Scientist: The target is the co-chaperonin GroES from Clostridiales Family XVII. Incertae Sedis: MELRPLSDHVIIKPIVEEKTVAGIVLPDTAHDQLGRGEVVAVGSGRLLENGTRAQLEVHVGEVVLYAADAGMKVRLENQDYLLLRESDIMAVMAPAKVPA

The starting nanobody, numbered sequentially along the chain, is: QVQLAESGGGLVQPGGSLRLSCSASGGTSDIVLMGWYRQAPGKQRELVASIAMLLTSETNYADSVKGRFTISRDNVEKRVYLEMNNLKPEDTAVYYCNARKFGIDYWGQGTQVTVSS

Here is the predicted structure of the unmutated complex.
Amino acid sequence: MELRPLSDHVIIKPIVEEKTVAGIVLPDTAHDQLGRGEVVAVGSGRLLENGTRAQLEVHVGEVVLYAADAGMKVRLENQDYLLLRESDIMAVMAPAKVPA
Amino acid sequence: QVQLAESGGGLVQPGGSLRLSCSASGGTSDIVLMGWYRQAPGKQRELVASIAMLLTSETNYADSVKGRFTISRDNVEKRVYLEMNNLKPEDTAVYYCNARKFGIDYWGQGTQVTVSS
Repeated sequence: MELRPLSDHVIIKPIVEEKTVAGIVLPDTAHDQLGRGEVVAVGSGRLLENGTRAQLEVHVGEVVLYAADAGMKVRLENQDYLLLRESDIMAVMAPAKVPA
Repeated sequence: QVQLAESGGGLVQPGGSLRLSCSASGGTSDIVLMGWYRQAPGKQRELVASIAMLLTSETNYADSVKGRFTISRDNVEKRVYLEMNNLKPEDTAVYYCNARKFGIDYWGQGTQVTVSS
């Protein structure tokens, strides 16, 4: 099944922190309002009055920070995705370094 | 750990064609993007082409290769291909297969492509 976002919508796969070893202490300063996710699909862009489309600033494969309570959860093929508007995305993180 | 194996490089005359292949193994179900990068001597590694692996098959190409190179995929075998046509000397580089999973890039060992008259 394919799912293609429309307009300025973006589909991400949320990055859940891996629990590796016991978190001894959670900092009292953990007031994170942002989630992290990987962009899996992008829309064609918002249709402008002149009939062209505004290109989105995010691309498939980028890791983004988004407002943590934004968007709508979508479950497809036993995978959880989040459908966002581009405006819900606050930042794009740099991709991992290439080998030297 | 994702492991990538490339094949198909070689020596070719200008105007010629090559087809690169890359197979992915080891935890491939969450790979969101696969593609090809290249690095010529003394230059930075640059994107050549990429293809989305989840939900859509959207492709992206470097401007220098549009119309000449075509990326494709086989999701059953977890393979990607790069058809390189009308090759030019400036395409000479080591070509690396790339896979991206949760912000982490995995790389093949590279295959040499040499375009020489």

Colleague: Every structure and binding effect here is computed, not measured.

Scientist: Should I worry that changing the binder's leucine 54 to isoleucine, leucine 55 to glutamate and aspartate 105 to tyrosine might wreck binding?

Colleague: Yes, predicted binding is far worse, and no reliable pose emerges. In the parent, both CDR2 leucines rest on target Val40, and Leu55 also meets Ile11 and Tyr81. Burying a charge there is probably costly, though the edits can't be separated.

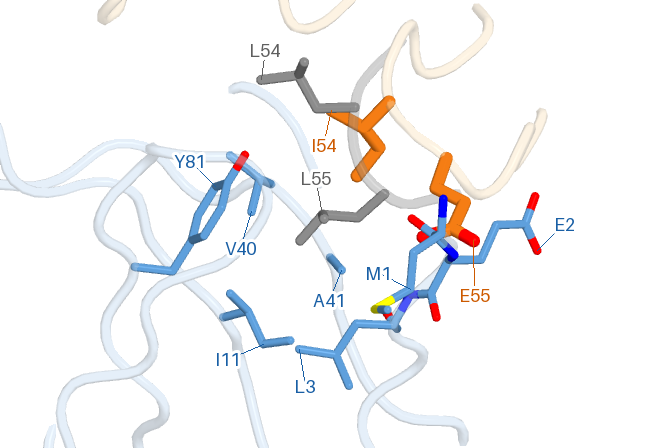
Leucine 54 to isoleucine and leucine 55 to glutamate, laid onto the parent's pose near target Ile11, Val40 and Tyr81, with old side chains gray, new ones orange and target residues blue. These views use one predicted model apiece and draw its polar contacts as dashes; the text goes by what most predictions agree on, which may be fewer bonds.

Scientist: Say whether glycine 103 to tyrosine with aspartate 105 to phenylalanine raises binding.

Colleague: It doesn't; predicted binding falls, and the placement becomes uncertain. Gly103, in CDR3, makes a backbone hydrogen bond to target Glu38, which a bulky ring might disturb. Asp105 has no lasting contact to lose.

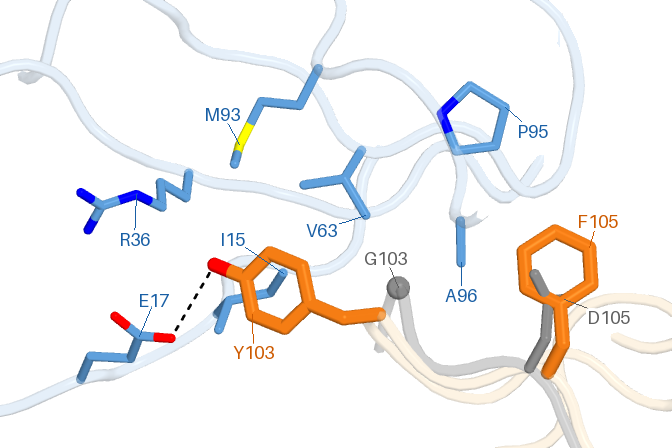
Glycine 103 to tyrosine and aspartate 105 to phenylalanine, near target Ile15, Val63 and Ala96.

Scientist: After valine 32 to leucine, phenylalanine 102 to valine and isoleucine 104 to threonine, does the binder bind more or less avidly?

Colleague: Far less avidly, the model suggests, with no trustworthy pose. The parent's Val32, in CDR1, sits against target Glu38 and Val40, while Phe102 covers Lys13 and Ile15. Ile104 only grazes Ala96. Enlarging one contact residue while shortening another may spoil the fit.

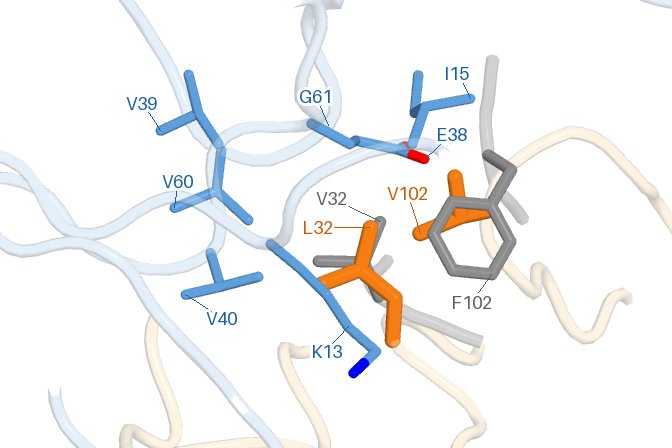
Valine 32 to leucine and phenylalanine 102 to valine, near target Lys13, Ile15, Glu38 and Val40.

Scientist: Would leucine 33 to methionine, threonine 56 to tryptophan and arginine 100 to glutamine give a firmer hold?

Colleague: No, a looser one is predicted. Met33 keeps the contact with target Val60, Gln100 keeps the hydrogen bond to Gly61's backbone, and Trp56 adds packing against Glu2 and Arg4. However, binder Phe102 loses target Lys13, which may outweigh that addition.

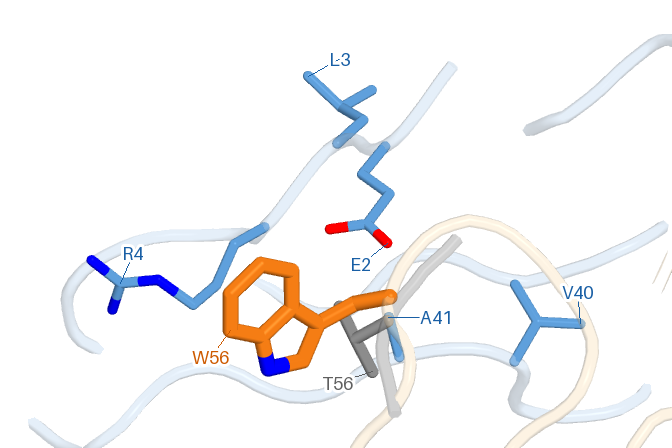
Threonine 56 to tryptophan, near target Glu2 and Arg4.

Scientist: Is binding worse or better with glycine 103 to glutamate alone?

Colleague: Worse, in the prediction, and the pose is unresolved. This single edit shows that the position matters. Glutamate restricts the backbone more than glycine and brings negative charge near target Glu38, so either could upset their hydrogen bond.

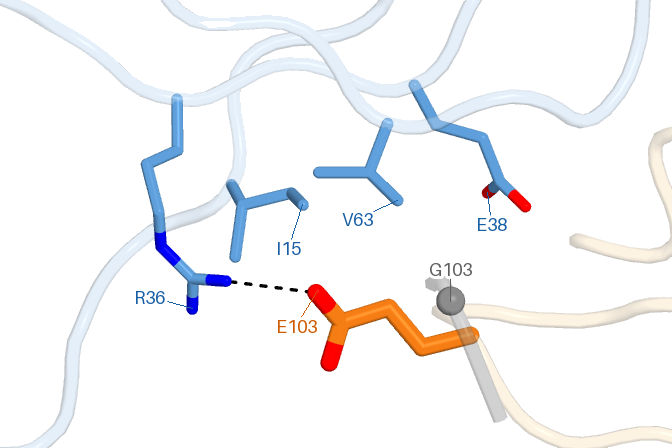
Glycine 103 to glutamate, near target Arg36 and Glu38.

Scientist: Could you check whether leucine 33 to histidine with glycine 103 to isoleucine gives the target a stronger partner?

Colleague: A much weaker one is predicted, without a dependable pose. Histidine puts a polar ring where leucine meets target Val60. Isoleucine is uncharged, so any harm at 103 would more likely come from bulk or stiffness.

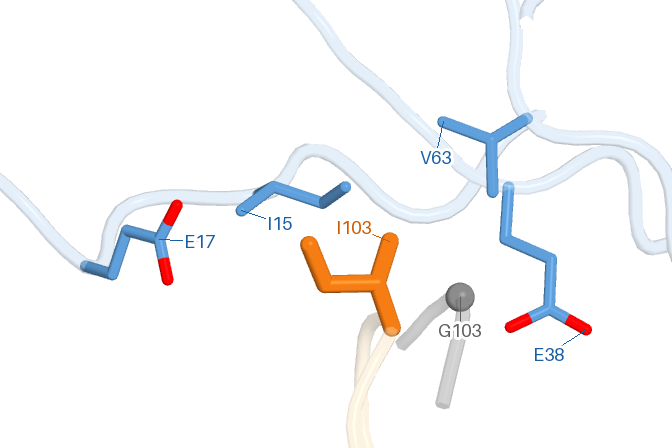
Glycine 103 to isoleucine, near target Ile15, Glu38 and Val63.

Scientist: Might leucine 55 to proline with isoleucine 104 to valine wreck binding?

Colleague: Yes, modelled binding drops sharply and no convincing pose remains. Proline constrains the loop and lacks leucine's reach toward target Ile11, Val40 and Tyr81. That seems a likelier cause than trimming the peripheral Ile104.

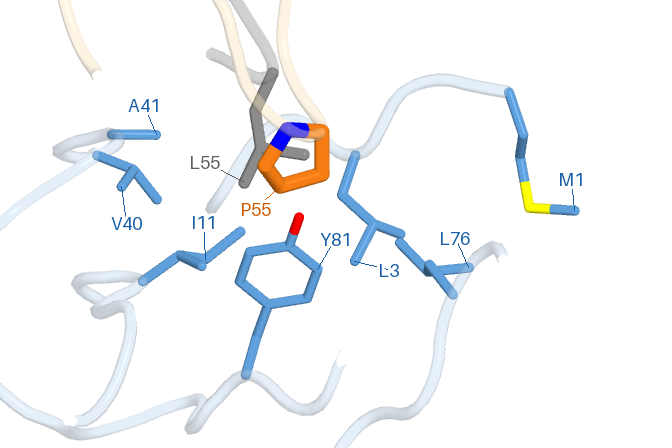
Leucine 55 to proline, near target Ile11, Val40 and Tyr81.

Scientist: Do arginine 100 to tryptophan, glycine 103 to alanine and aspartate 105 to phenylalanine raise binding?

Colleague: They don't; predicted binding is far lower, and the docking is uncertain. The parent's hydrogen bonds from Arg100 to target Gly61 and from Gly103 to Glu38 are both plausibly at risk, but neither edit is isolated.

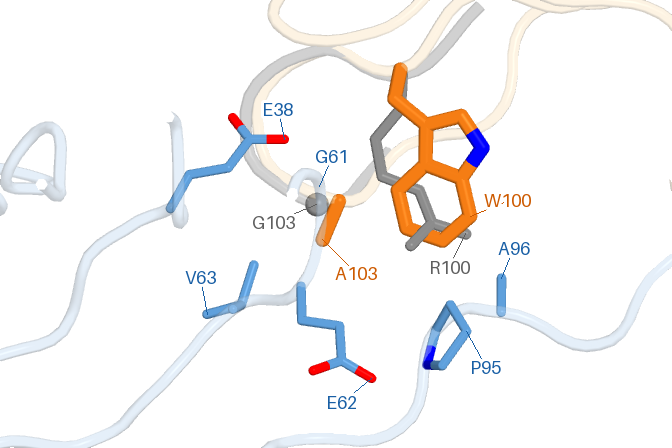
Arginine 100 to tryptophan and glycine 103 to alanine, near target Glu38 and Gly61.

Scientist: After aspartate 30 to serine and valine 32 to alanine, is binding more or less avid?

Colleague: Apparently neither; predicted binding is about level, so the parent stays. Ser30 trades a salt bridge with target Lys13 for simple contact, and Ala32 keeps Glu38 but loses Val40. Binder Leu55 gains target Ala41, while Arg100 loses its hydrogen bond. The salt bridge looks dispensable.

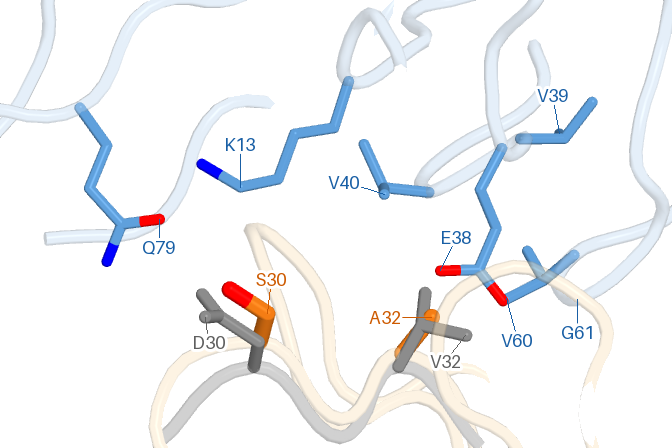
Aspartate 30 to serine and valine 32 to alanine, near target Lys13, Glu38 and Val40.

Scientist: Would aspartate 105 to methionine make the binder hold on more firmly?

Colleague: Yes, more firmly by prediction, and this variant becomes the parent. Aspartate had no stable partner, whereas methionine lies against target Ala96 and Val98. In the binder's framework, Tyr37 also reaches Val98, and Gln39 hydrogen-bonds to the backbone of target Ala100. A flexible, nonpolar side chain seems to suit this hydrophobic tail.

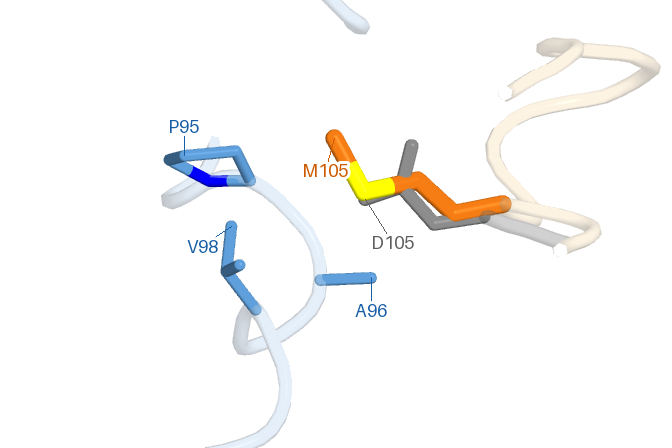
Aspartate 105 to methionine, near target Pro95, Ala96 and Val98.

Scientist: Is binding worse or better with aspartate 30 to asparagine?

Colleague: Neither; the prediction hardly moves, and the edit isn't kept. Asparagine preserves the shape and still touches target Lys13, without the salt bridge. Perhaps water competes well for this charged pair, leaving it little net value.

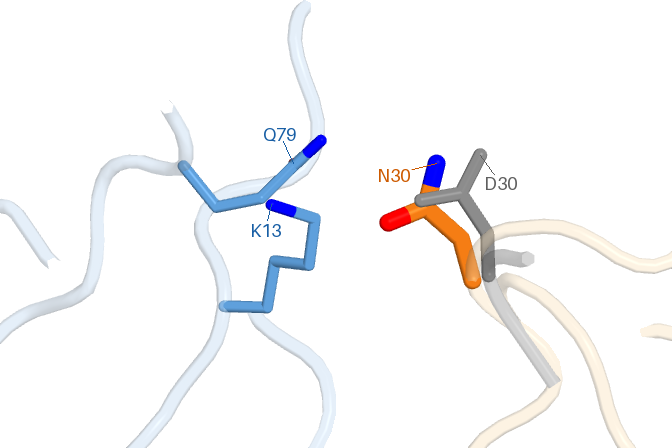
Aspartate 30 to asparagine, near target Lys13 and Gln79.

Scientist: Does aspartate 30 to serine with leucine 55 to phenylalanine make a stronger partner?

Colleague: No, a weaker one is predicted. Phe55 adds packing with target Leu3 and Leu76 but loses the backbone hydrogen bond that Leu55 makes to Leu3 in this parent. Ser30 only brushes target Lys13. The ring may fit at the expense of backbone alignment.

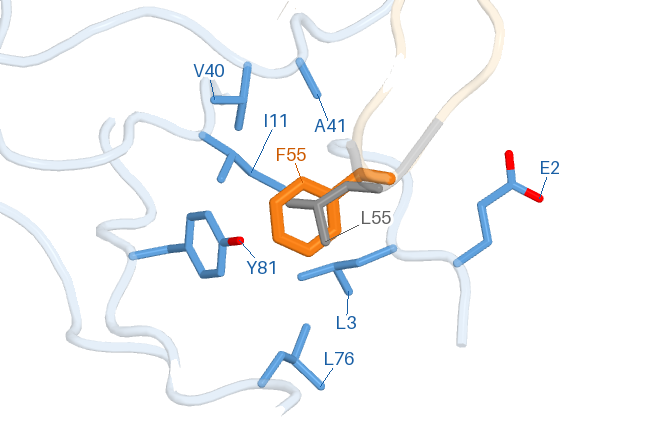
Leucine 55 to phenylalanine, near target Leu3, Ile11, Leu76 and Tyr81.

Scientist: Should I worry about aspartate 30 to serine and leucine 55 to phenylalanine together with lysine 101 to arginine?

Colleague: Yes, binding is predicted to worsen. Phe55 reaches target Ala41 too, yet again lacks the backbone bond. Ser30 leaves Lys13 and just skims Gln79. Arg101, like lysine, scarcely meets target Glu38, so it offers no evident compensation.

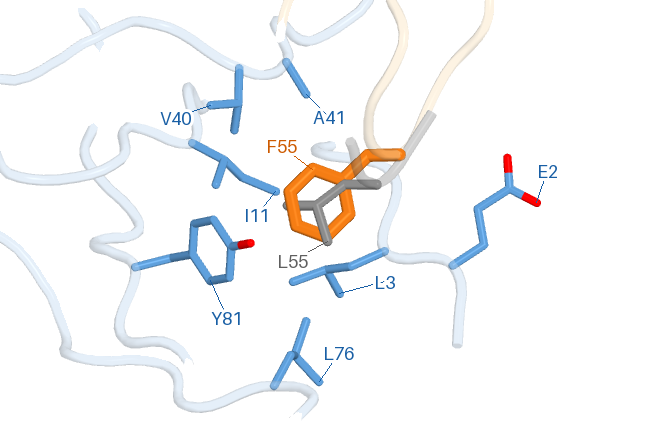
Leucine 55 to phenylalanine, near target Leu3, Val40, Ala41 and Leu76.

Scientist: Say whether aspartate 30 to serine, valine 32 to alanine and phenylalanine 102 to leucine raise binding.

Colleague: They do in the prediction, making this the parent. Leu102 keeps the backbone bond to target Glu38 and contacts Lys13, which Phe102 no longer did in the outgoing parent. Ser30 touches Lys13 and hydrogen-bonds to Gln79. Ala32 gives up Val40, Met105 loses Ala96, and binder Gln39 loses its bond. The CDR1 pair was neutral earlier, which points to leucine, though that was on a different parent.

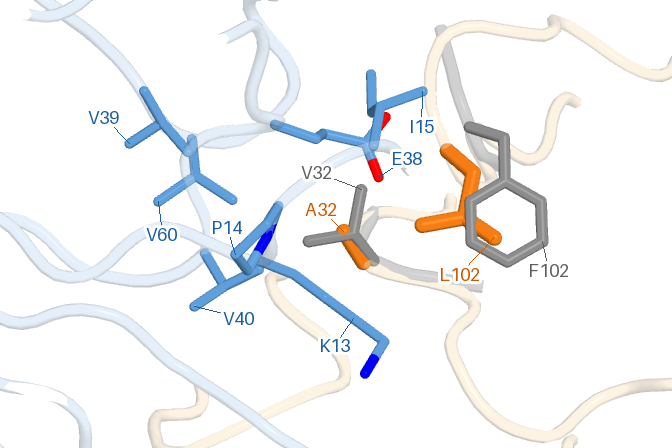
Valine 32 to alanine and phenylalanine 102 to leucine, near target Lys13, Ile15, Glu38 and Val40.

Scientist: After arginine 100 to tyrosine and leucine 102 to alanine, is binding more or less avid?

Colleague: Far less avid, the model indicates. Tyr100 touches target Gly61 without hydrogen-bonding to it, and Ala102 keeps its backbone bond but falls short of Lys13. Binder Ser30 also loses its bond to Gln79. Met105 gains contact with the target's tail, apparently too little to compensate.

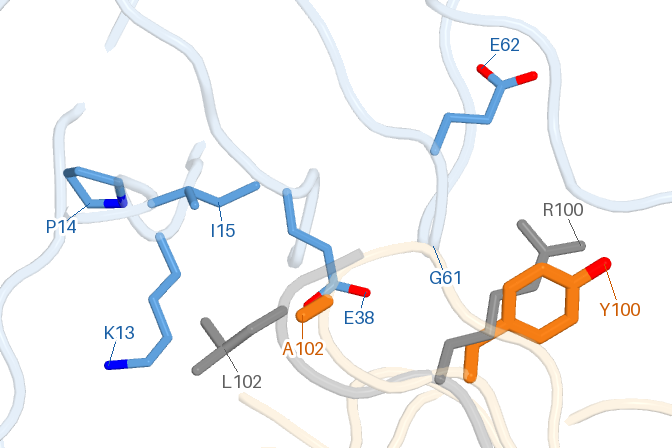
Arginine 100 to tyrosine and leucine 102 to alanine, near target Lys13, Glu38 and Gly61.

Scientist: Would leucine 55 to phenylalanine with arginine 100 to histidine give a firmer hold?

Colleague: Yes, a firmer one is predicted, and both edits carry forward. Phe55 now keeps the backbone bond to target Leu3 while extending to Val74 and Leu76. His100 preserves the bond to Gly61. Binder Ser30 switches its hydrogen bond from Gln79 to Tyr81, Ala32 reaches Val40, and Leu54 gains Leu76. Phenylalanine may pay off only when the backbone bond survives, but I can't separate its effect from histidine's.

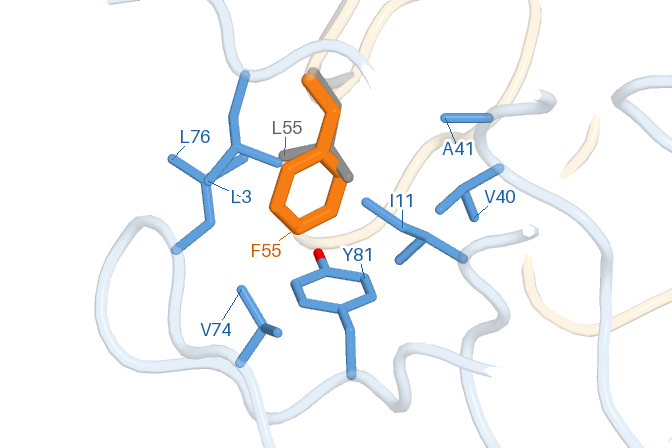
Leucine 55 to phenylalanine, near target Leu3, Val74, Leu76 and Tyr81.

Scientist: Is binding worse or better with serine 30 to tyrosine and lysine 101 to tyrosine?

Colleague: Worse, as modelled. Tyr30 lies against target Lys13 and Gln79 but loses the hydrogen bond to Tyr81, while Tyr101 remains marginal at Glu38. Binder Ala32 loses Val40, and Leu54 loses Leu76 and Tyr81. Despite small gains elsewhere, the added bulk may displace neighboring loops.

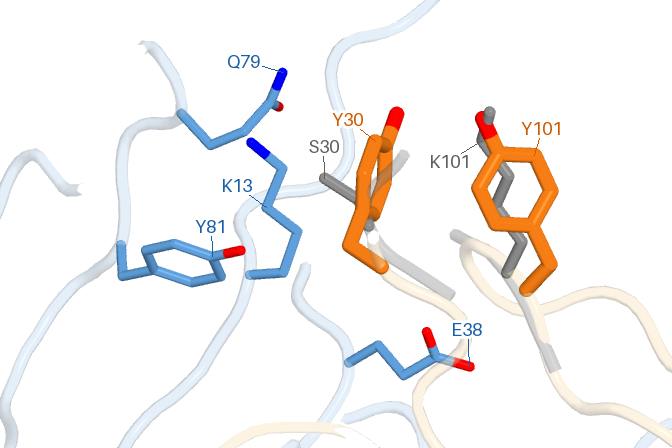
Serine 30 to tyrosine and lysine 101 to tyrosine, near target Lys13, Glu38, Gln79 and Tyr81.

Scientist: Does serine 29 to threonine give the target a stronger partner?

Colleague: No, an equivalent one is predicted, so serine stays. Either CDR1 residue rests against target Gln79, and the extra methyl finds no new partner.

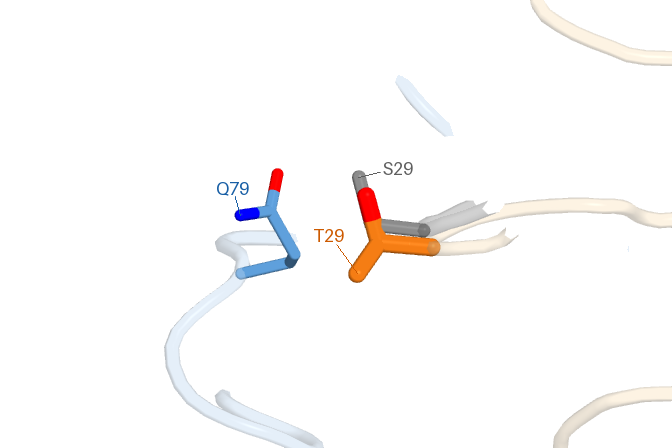
Serine 29 to threonine, beside target Gln79.

Scientist: Might serine 57 to proline, glutamate 58 to glycine and isoleucine 104 to serine harm binding?

Colleague: Yes, predicted binding declines. Ser57 hydrogen-bonds to target Glu2 through backbone and side chain, whereas proline has neither an amide hydrogen nor a hydroxyl. Positions 58 and 104 lose only faint contacts. Binder Ser30 and Leu54 also lose their hold on target Tyr81, so the disturbance seems to spread.

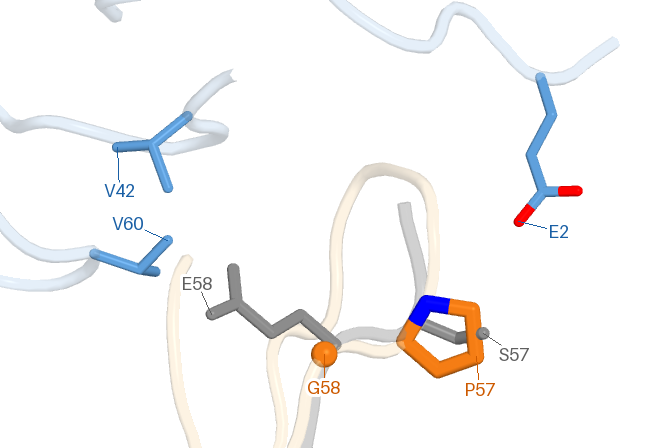
Serine 57 to proline and glutamate 58 to glycine, near target Glu2, Val42 and Val60.

Scientist: Which design comes out best overall?

Colleague: The one carrying Ser30, Ala32, Phe55, His100, Leu102 and Met105. Its predicted binding is far better than the start's, with moderate confidence in the interface. Its sequence is: QVQLAESGGGLVQPGGSLRLSCSASGGTSSIALMGWYRQAPGKQRELVASIAMLFTSETNYADSVKGRFTISRDNVEKRVYLEMNNLKPEDTAVYYCNAHKLGIMYWGQGTQVTVSS

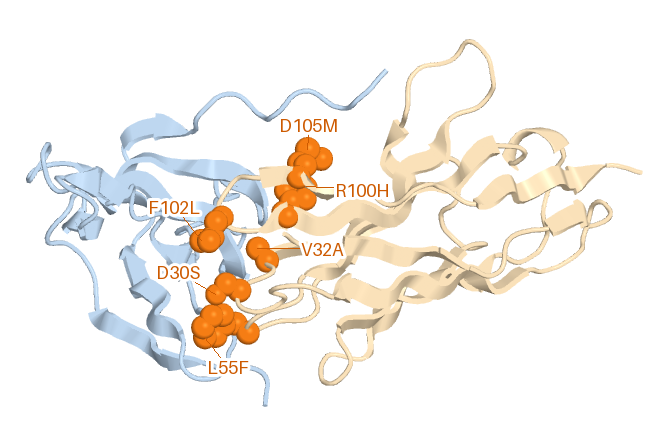
The final complex, with the target pale blue, the binder pale orange and side chains that differ from the start as orange spheres.

Scientist: What does this target want from a binder?

Colleague: The predictions favor hydrophobic packing supported by backbone hydrogen bonds. In CDR2, Leu54 and Phe55 cover the target patch around Ile11, Val40, Leu76 and Tyr81, with the ring favored when the backbone bond to Leu3 holds. Ser57 bonds to target Glu2.

In CDR3, they favor a hydrogen-bonding residue such as histidine at 100 facing target Gly61, leucine at 102 against Lys13 and Ile15, and glycine at 103, with the backbones of 102 and 103 bonding to Glu38. Methionine at 105, the clearest single-edit gain, joins framework Tyr37, Arg45 and Trp107 along the target's tail. In CDR1, small residues suffice at 30 and 32, with no need for a salt bridge, while Leu33 meets target Val60.

They argue against replacing Gly103. More tentatively, since these edits came in groups, avoid charge or proline at 55, proline at 57, tyrosine at 30, tyrosine or tryptophan at 100, and side chains shorter than leucine at 102.